The target, a fungal nucleoside 2-deoxyribosyltransferase: MLRVAAISNAQRIRARAFSFSSMAQQRSQVIHAPSEEAPRGVRSVFLAGTTSRVDTTDWRETLSSLLSETTITIYNPYRPDWDSTWREDVDFAPYRQQVEWELDMQEKVDTIVVYFHPATQAPISLLELGLCARVPGKAIVCCPEGYWKRGNVQMVCQRYGVEMVESIEGLRDAIVKRMPADA

The starting minibinder: YSFLDDPDLTDEEKLEEFEDMMFMFAIEAARALLESGGKNNKELKAAIFAEAARMEKDYDDFKEKVKQKQ

This is the structural model for those sequences.
Amino acid sequence: MLRVAAISNAQRIRARAFSFSSMAQQRSQVIHAPSEEAPRGVRSVFLAGTTSRVDTTDWRETLSSLLSETTITIYNPYRPDWDSTWREDVDFAPYRQQVEWELDMQEKVDTIVVYFHPATQAPISLLELGLCARVPGKAIVCCPEGYWKRGNVQMVCQRYGVEMVESIEGLRDAIVKRMPADA
Amino acid sequence: YSFLDDPDLTDEEKLEEFEDMMFMFAIEAARALLESGGKNNKELKAAIFAEAARMEKDYDDFKEKVKQKQ
């Protein structure tokens, strides 16, 4: 009560400066599983794919940082509260809820990024590509050299006109091209 | 996974069989889901994804056991 009634001009100026600084840090929205938060971006992307334990940097974090000044909604299936002891079975409710969330958001988004980490076999990412490759314009695939089925991924993408890129920076560029020019 | 119990296979051959099985599962599962044409097959999709995740975990566990022997 007293602070509201006694705000000085200097306090008002400092509050405005702080507000501008907060707004300038990130324009993108990152939604982690299992959040039901409404998307606010002009476009949306889902980050499918795998990450190796041996990576020094998480590719999802790297791509999200590269997109931070865009007005995109990014769906990231990583859960900070994921319990590594959870059974990965459909009859285990937390796991089923995660997979259902991932499938729901993949249907809703404008773009699915499928990253094939070369240190993994990634059967789930192969399955995800198989489900979306025939939907025109839906997927962007990054399949770096060294992935064990890279040739198969390349042939699928060529057959169905799926955009392939060779790097995380290439993913950023492809996503930005898909955003409205006047957004 | 009957091939894991085959005494005629080396650990490397067992790894290759596991990898081939995971790849074939992913391809056939995607085909089956697309052929069902179903908007109402979310439970089937979730079950197939769970099986793929279970196979990858079992593969990673076996691969780690083989690595520790070296």

Two binder helices lie across a hydrophobic patch formed by the target's Val99, Leu103, Pro123, Ile124, Leu127 and Leu131. Around it sit acidic residues, including Glu88, Asp89 and Asp104, and a loop bearing Trp148 and Lys149. Swaps are always in the binder, and residues numbered above 70 are always the target's.

Every structure and outcome here comes from computer prediction, with nothing measured at the bench. Each mutant is made from the best design so far, the reference, and compared with it.

Q: What do Met22Ser, Ala26Phe, Phe49Ile and Ala52Leu do together? Met22 rests on Gln121 and Pro123, Phe49 fills the hydrophobic patch, and both alanines graze its edge.

A: The modelled interface deteriorates, and no reliable pose emerges. Ser22 may give up useful packing, or Phe26 may crowd the target, but the swaps cannot be judged separately.

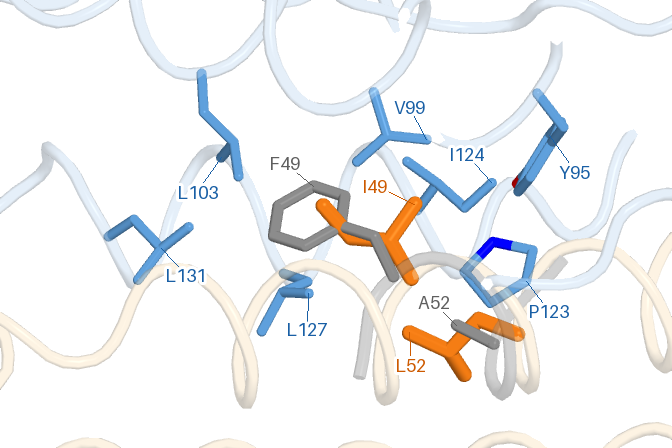
Phe49Ile and Ala52Leu near the target's Val99, Ile124 and Leu127, with old side chains gray, new ones orange and target residues blue. Each close-up shows one of several predicted models, with close polar atoms joined by dashes; the discussion ignores those that don't recur across predictions.

Q: How about Ala53Phe with Tyr59Trp? Ala53 lies against Glu88, and Tyr59 against Gln121.

A: Predicted binding is reduced, and the binder's placement becomes uncertain. Both swaps add bulk, perhaps more than the space beside Glu88 allows.

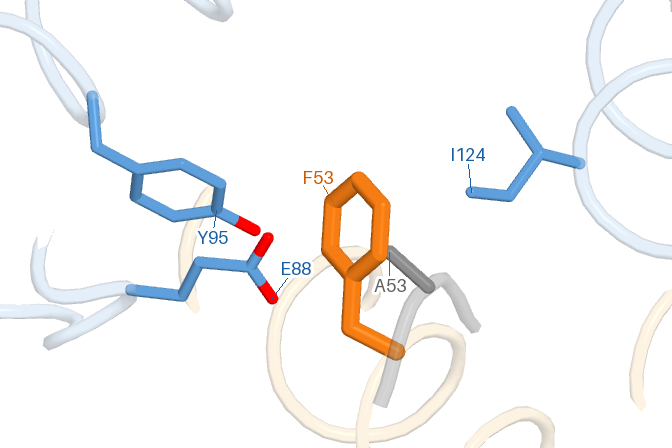
Ala53Phe beside the target's Glu88, Tyr95 and Ile124.

Q: What follows from Glu19Asp, Ala29Thr, Lys42Pro and Lys45Asp? Glu19 touches Gln121 and Trp148, and Ala29 brushes Leu127. Lys42 and Lys45 form salt bridges with Asp104 and Glu107, respectively.

A: The set is predicted to impair binding and yields no dependable pose. Removing positive charges opposite an acidic surface probably hurts, as may a proline in the helix.

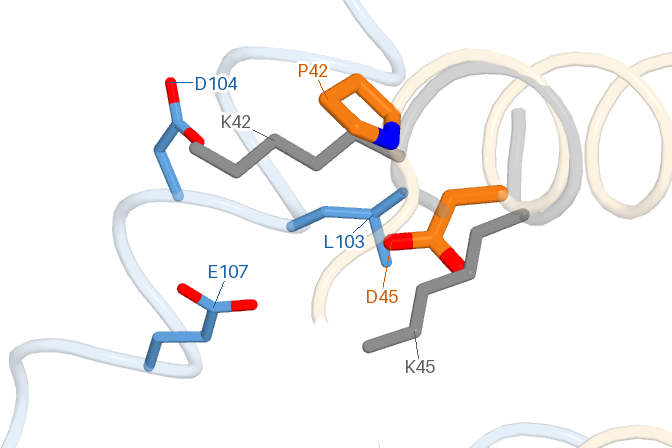
Lys45Asp and Lys42Pro, laid onto the reference's pose, near the target's Leu103, Asp104 and Glu107.

Q: What about Lys14Arg and Phe49Lys? Lys14 has no lasting target contact, while Phe49 reaches across the patch from Val99 to Leu131.

A: The pair is predicted to be harmful, leaving the docking unresolved. The likelier cause is Lys49, since burying a charge among hydrophobic side chains is costly.

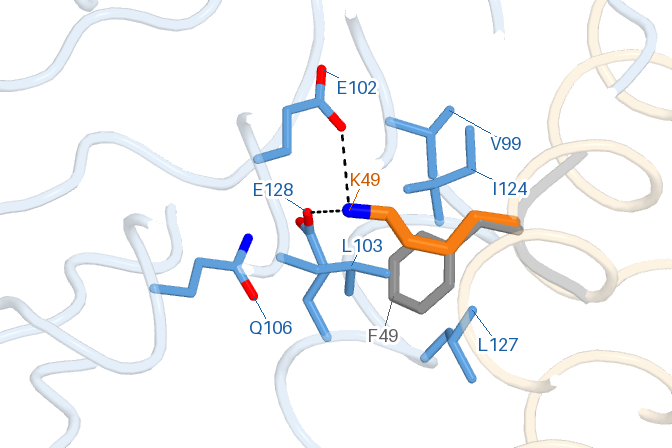
Phe49Lys among the target's Val99, Leu103, Ile124 and Leu127.

Q: How does a mutant with Leu34Gln and Lys42Asn fare? Leu34 leans on Arg134, and Lys42 pairs with Asp104.

A: Predicted binding falls, with no clear pose. Neutral Asn cannot form the salt bridge, and Gln offers less nonpolar surface than Leu; either could matter.

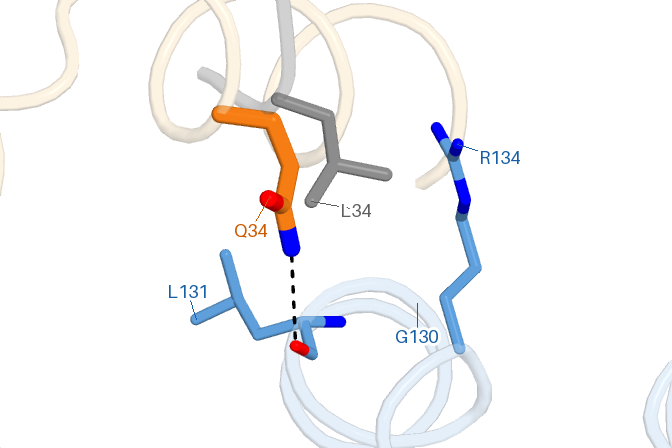
Leu34Gln near the target's Gly130, Leu131 and Arg134.

Q: What comes of Ala26Tyr, Phe49Trp, Ala53Lys and Arg54Tyr? Ala26 skims Leu127, Phe49 occupies the patch, and Ala53 touches Glu88. Arg54 hydrogen-bonds to the Glu88 backbone and pairs with Asp89.

A: The modelled interface deteriorates, and its geometry is left in doubt. Larger side chains may hold the helices off the target, while Tyr54 lacks the charge to partner Asp89.

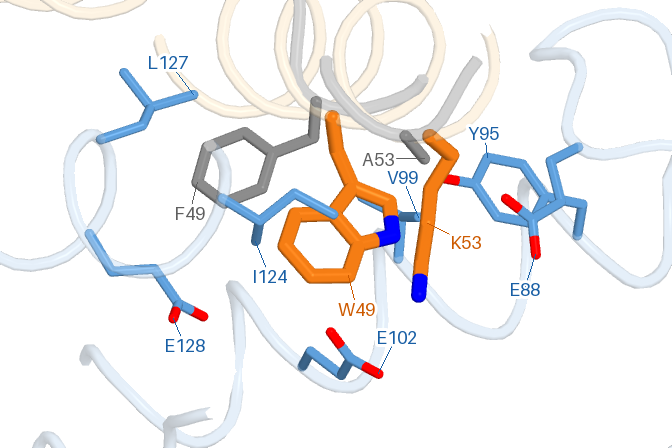
Phe49Trp and Ala53Lys, laid onto the reference's pose, near the target's Glu88, Val99 and Ile124.

Q: What happens with Glu19Ala and Lys57Arg? Glu19 lies on Gln121 and Trp148, and Lys57 holds nothing steadily.

A: The modelled interface improves, and both swaps enter the reference. Arg57 makes a salt bridge with Glu88, Ala19 keeps the Trp148 contact, and the binder's Phe23 gains Leu126. Arginine's broad charged tip probably suits the acidic loop, though Ala19 may contribute too.

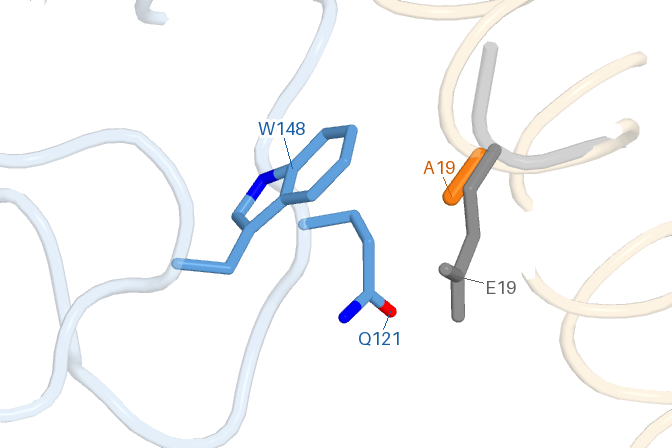
Glu19Ala beside the target's Gln121 and Trp148.

Q: What about Ala19Asp, Met22Arg, Glu43Val and Ala52Met? Ala19 touches Trp148, and Met22 covers Gln121 and Pro123. Glu43 just reaches Val90, and Ala52 grazes Pro123 and Ile124.

A: Predicted binding drops sharply, and no pose can be trusted. Asp19 and Arg22 bring charge against largely nonpolar partners, one plausible explanation among several.

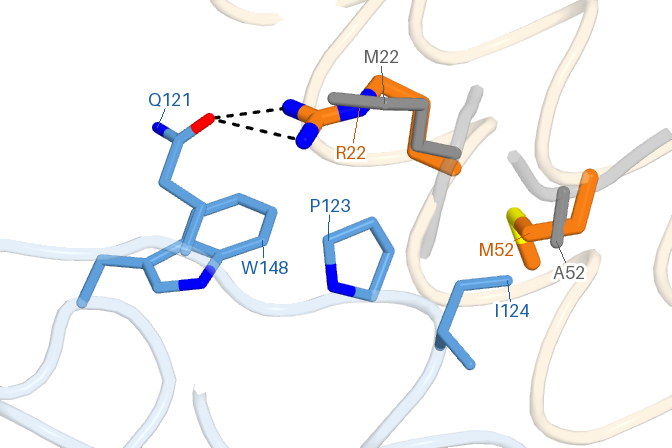
Ala52Met and Met22Arg near the target's Gln121, Pro123, Ile124 and Trp148.

Q: What do Ala53Asp and Arg57Ala do? Both old residues meet Glu88, Ala53 by packing and Arg57 through a salt bridge.

A: They are predicted to be very harmful, and the binder finds no settled position. Glu88 loses a positive partner and gains a negative neighbor, so repulsion is a reasonable guess.

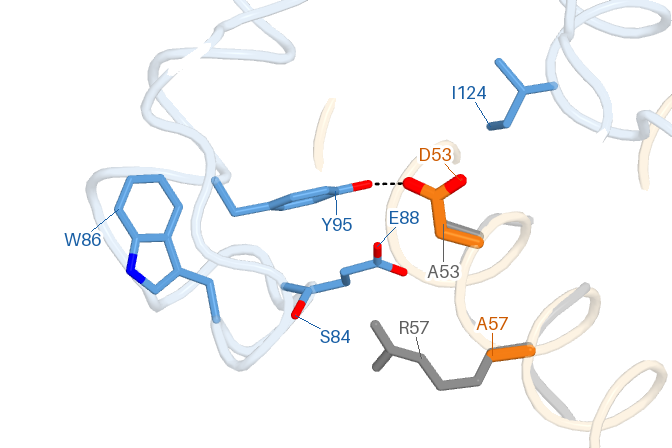
Ala53Asp and Arg57Ala near the target's Ser84, Trp86 and Glu88.

Q: And Met22Pro with Glu43Leu? Met22 sits on Gln121 and Pro123, while Glu43 only skirts Val90.

A: The modelled interface deteriorates badly, without a credible pose. Proline may distort the first helix, and like Ser and Arg it cannot supply methionine's long nonpolar side chain.

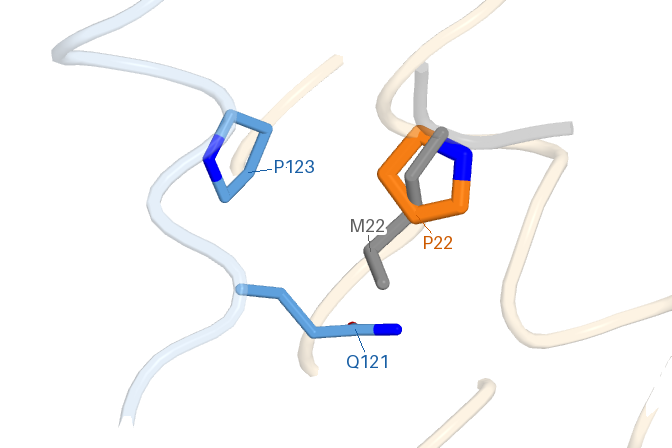
Met22Pro beside the target's Gln121 and Pro123.

Q: What do Phe49Ile and Ala52Leu do as a pair? Phe49 spans the patch, and Ala52 lightly touches Pro123 and Ile124.

A: Predicted binding is greatly improved, and this mutant becomes the reference. Leu52 packs against Pro123, Ile124 and Leu127, while Ile49 holds Val99, Leu103 and Ile124. Elsewhere, the binder's Tyr59 gains a hydrogen bond to Gln121, and Glu56 loses its bond to the Ala122 backbone.

Since Ile49 covers less than Phe did, the gain probably comes from Leu52 filling space that alanine left open. The same pair was in the first mutant, which casts suspicion on its companions there, Ser22 and Phe26.

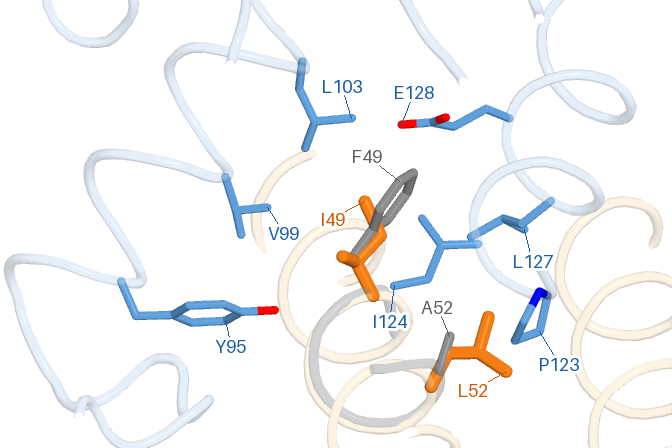
Phe49Ile and Ala52Leu among the target's Val99, Leu103, Pro123, Ile124 and Leu127.

Q: How do Leu33Phe, Ile49Thr, Arg54Lys and Lys63Val fare? Leu33 touches Leu131, Ile49 sits in the patch, Arg54 grips Glu88 and Asp89, and Lys63 brushes Gln121.

A: They are predicted to impair binding severely. Phe33 still meets Leu131, but Thr49 keeps only Val99, and neither Lys54 nor Val63 makes steady contact. Threonine seems too small and polar for the patch, and lysine, despite its charge, apparently cannot reproduce arginine's hold on the loop.

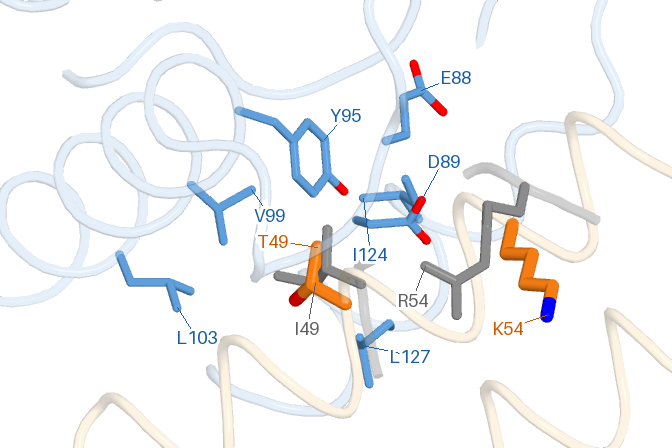
Ile49Thr and Arg54Lys near the target's Glu88, Asp89, Val99 and Leu103.

Q: What about Ala26Leu and Ile49Met? Ala26 rests on Leu127, and Ile49 on Val99, Leu103 and Ile124.

A: Predicted binding is much reduced. Leu26 adds Leu126, and Met49 gains a backbone hydrogen bond to Tyr95 but loses Ile124. The binder's Met22 leaves Pro123, and Phe23 leaves Leu126 and Asn152, although new hydrogen bonds form elsewhere. Bulk at 26 may push the first helix out of place, which would also fit the Phe and Tyr mutants.

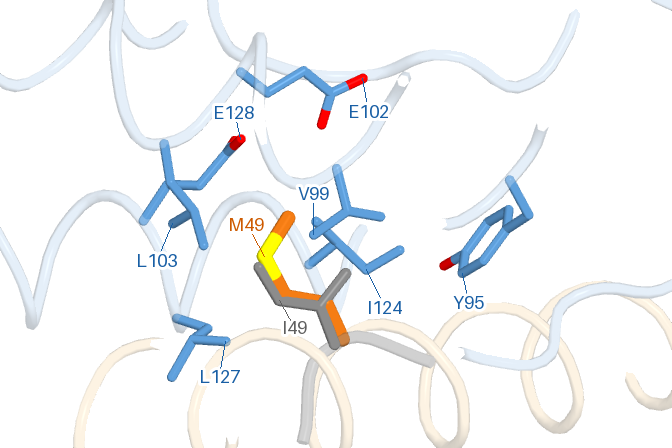
Ile49Met among the target's Tyr95, Val99, Leu103 and Ile124.

Q: What follows from Leu52Gly and Tyr59Gln? Leu52 covers Pro123, Ile124 and Leu127, and Tyr59 packs and hydrogen-bonds with Gln121.

A: A large deterioration leaves the modelled interface with no definite pose. Glycine removes the leucine's packing and tends to loosen helices, and losing the tyrosine ring may add to the cost.

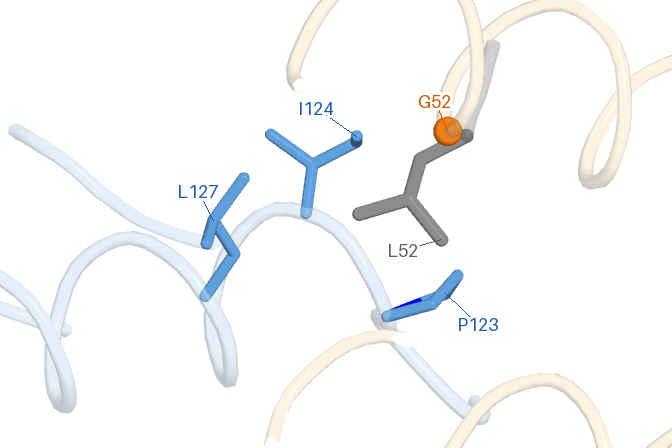
Leu52Gly beside the target's Pro123, Ile124 and Leu127.

Q: How about Ala30Val with Leu52Ser? Ala30 lies against Gly130, and Leu52 against Pro123, Ile124 and Leu127.

A: This mutant is predicted to impair binding heavily, and its placement is unclear. Small, polar serine probably leaves the hydrophobic surface uncovered, while valine may crowd Gly130.

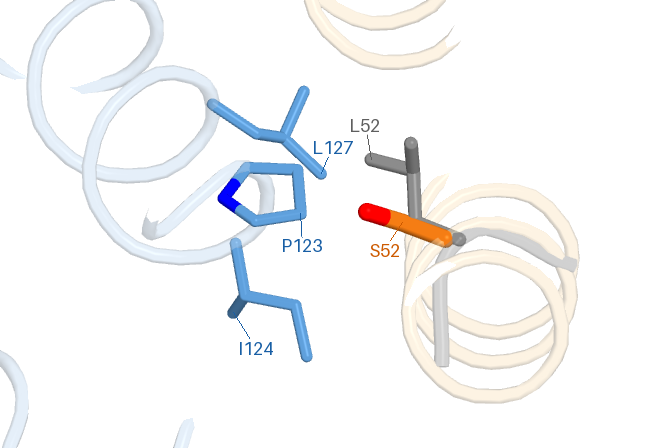
Leu52Ser beside the target's Pro123, Ile124 and Leu127.

Q: What do Ala19Leu and Phe23Tyr do? Ala19 touches Trp148, and Phe23 nestles among Leu126, Trp148, Lys149 and Asn152.

A: Predicted binding is reduced. Leu19 adds Gln121, and Tyr23 keeps the ring's contacts while hydrogen-bonding to Asn152. Other contacts shift both ways, with the binder's Tyr59 losing its bond to Gln121 and Glu56 regaining Ala122. The contacts offer no clear explanation.

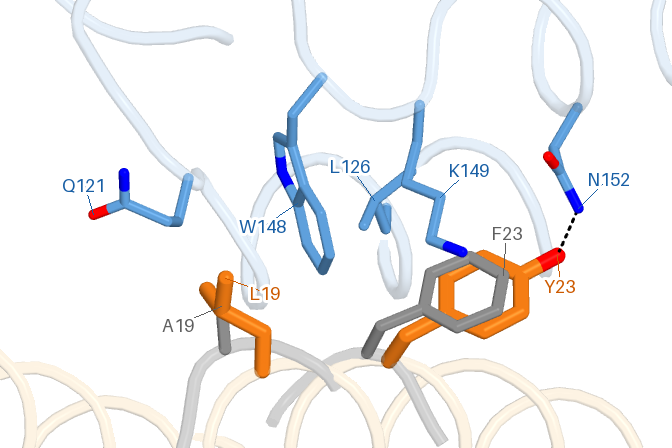
Phe23Tyr and Ala19Leu near the target's Gln121, Trp148, Lys149 and Asn152.

Q: What comes of Asp20Glu, Lys42Arg, Ala46Ile and Ile49Phe? Asp20 hardly reaches Trp148 and Lys149, and Lys42 pairs with Asp104. Ala46 skims Val90, Val99 and Leu103, while Ile49 holds Val99, Leu103 and Ile124.

A: The swaps are predicted to be helpful, and all are kept. The longer Glu20 lies on Trp148 and pairs with Lys149, and Arg42 bridges both Glu100 and Asp104. Ile46 packs against Val90, Val99 and Glu100, while Phe49 extends to Leu127, Glu128 and Leu131, now alongside Leu52. The binder's Glu43 also gains a salt bridge with Arg96. Fuller packing and better charge pairing probably both help, though no swap is tested alone.

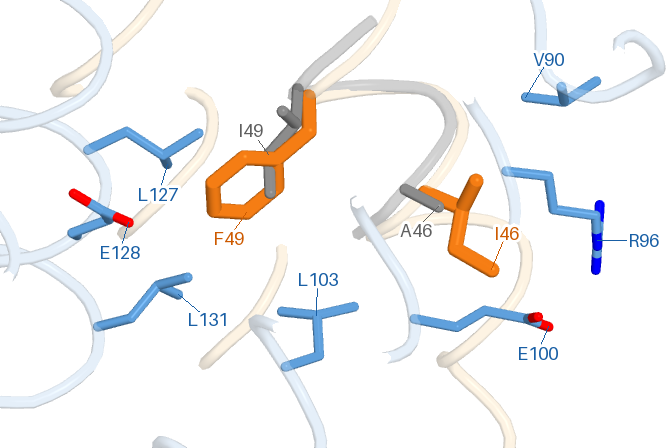
Ile49Phe and Ala46Ile near the target's Val90, Glu100, Leu103, Leu127 and Leu131.

That mutant is the best overall, with a confidently modelled interface and predicted binding far better than at the start. It carries Glu19Ala, Asp20Glu, Lys42Arg, Ala46Ile, Ala52Leu and Lys57Arg, with Phe restored at 49.

Its sequence: YSFLDDPDLTDEEKLEEFAEMMFMFAIEAARALLESGGKNNRELKIAIFAELARMERDYDDFKEKVKQKQ

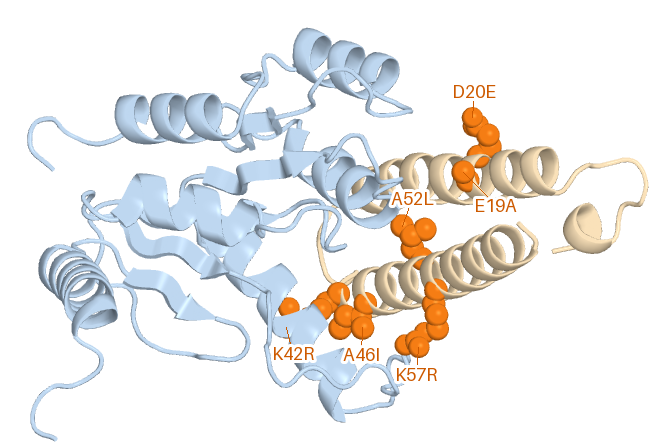
The final complex, with the target pale blue, the binder pale orange and side chains that differ from the start as orange spheres.

For this target, the predictions favor a hydrophobic center on the binder's second helix: Leu52 over Pro123, Ile124 and Leu127, Phe or Ile at 49, and Ile46 against Val90 and Val99. Around it they favor arginines facing the target's acids, with Arg42 at Glu100 and Asp104, and Arg54 and Arg57 at the loop carrying Glu88 and Asp89. On the first helix, the best design has Met22 on Pro123, and Ala19, Glu20 and Phe23 around Trp148.

The predictions disfavor mutants that enlarge the binder's alanines at 26, 30 or 53, put small or polar residues at 49 or 52, remove its positive charges opposite the acids, or insert proline into a helix. Because every mutant combines swaps, each preference for a single position remains an inference.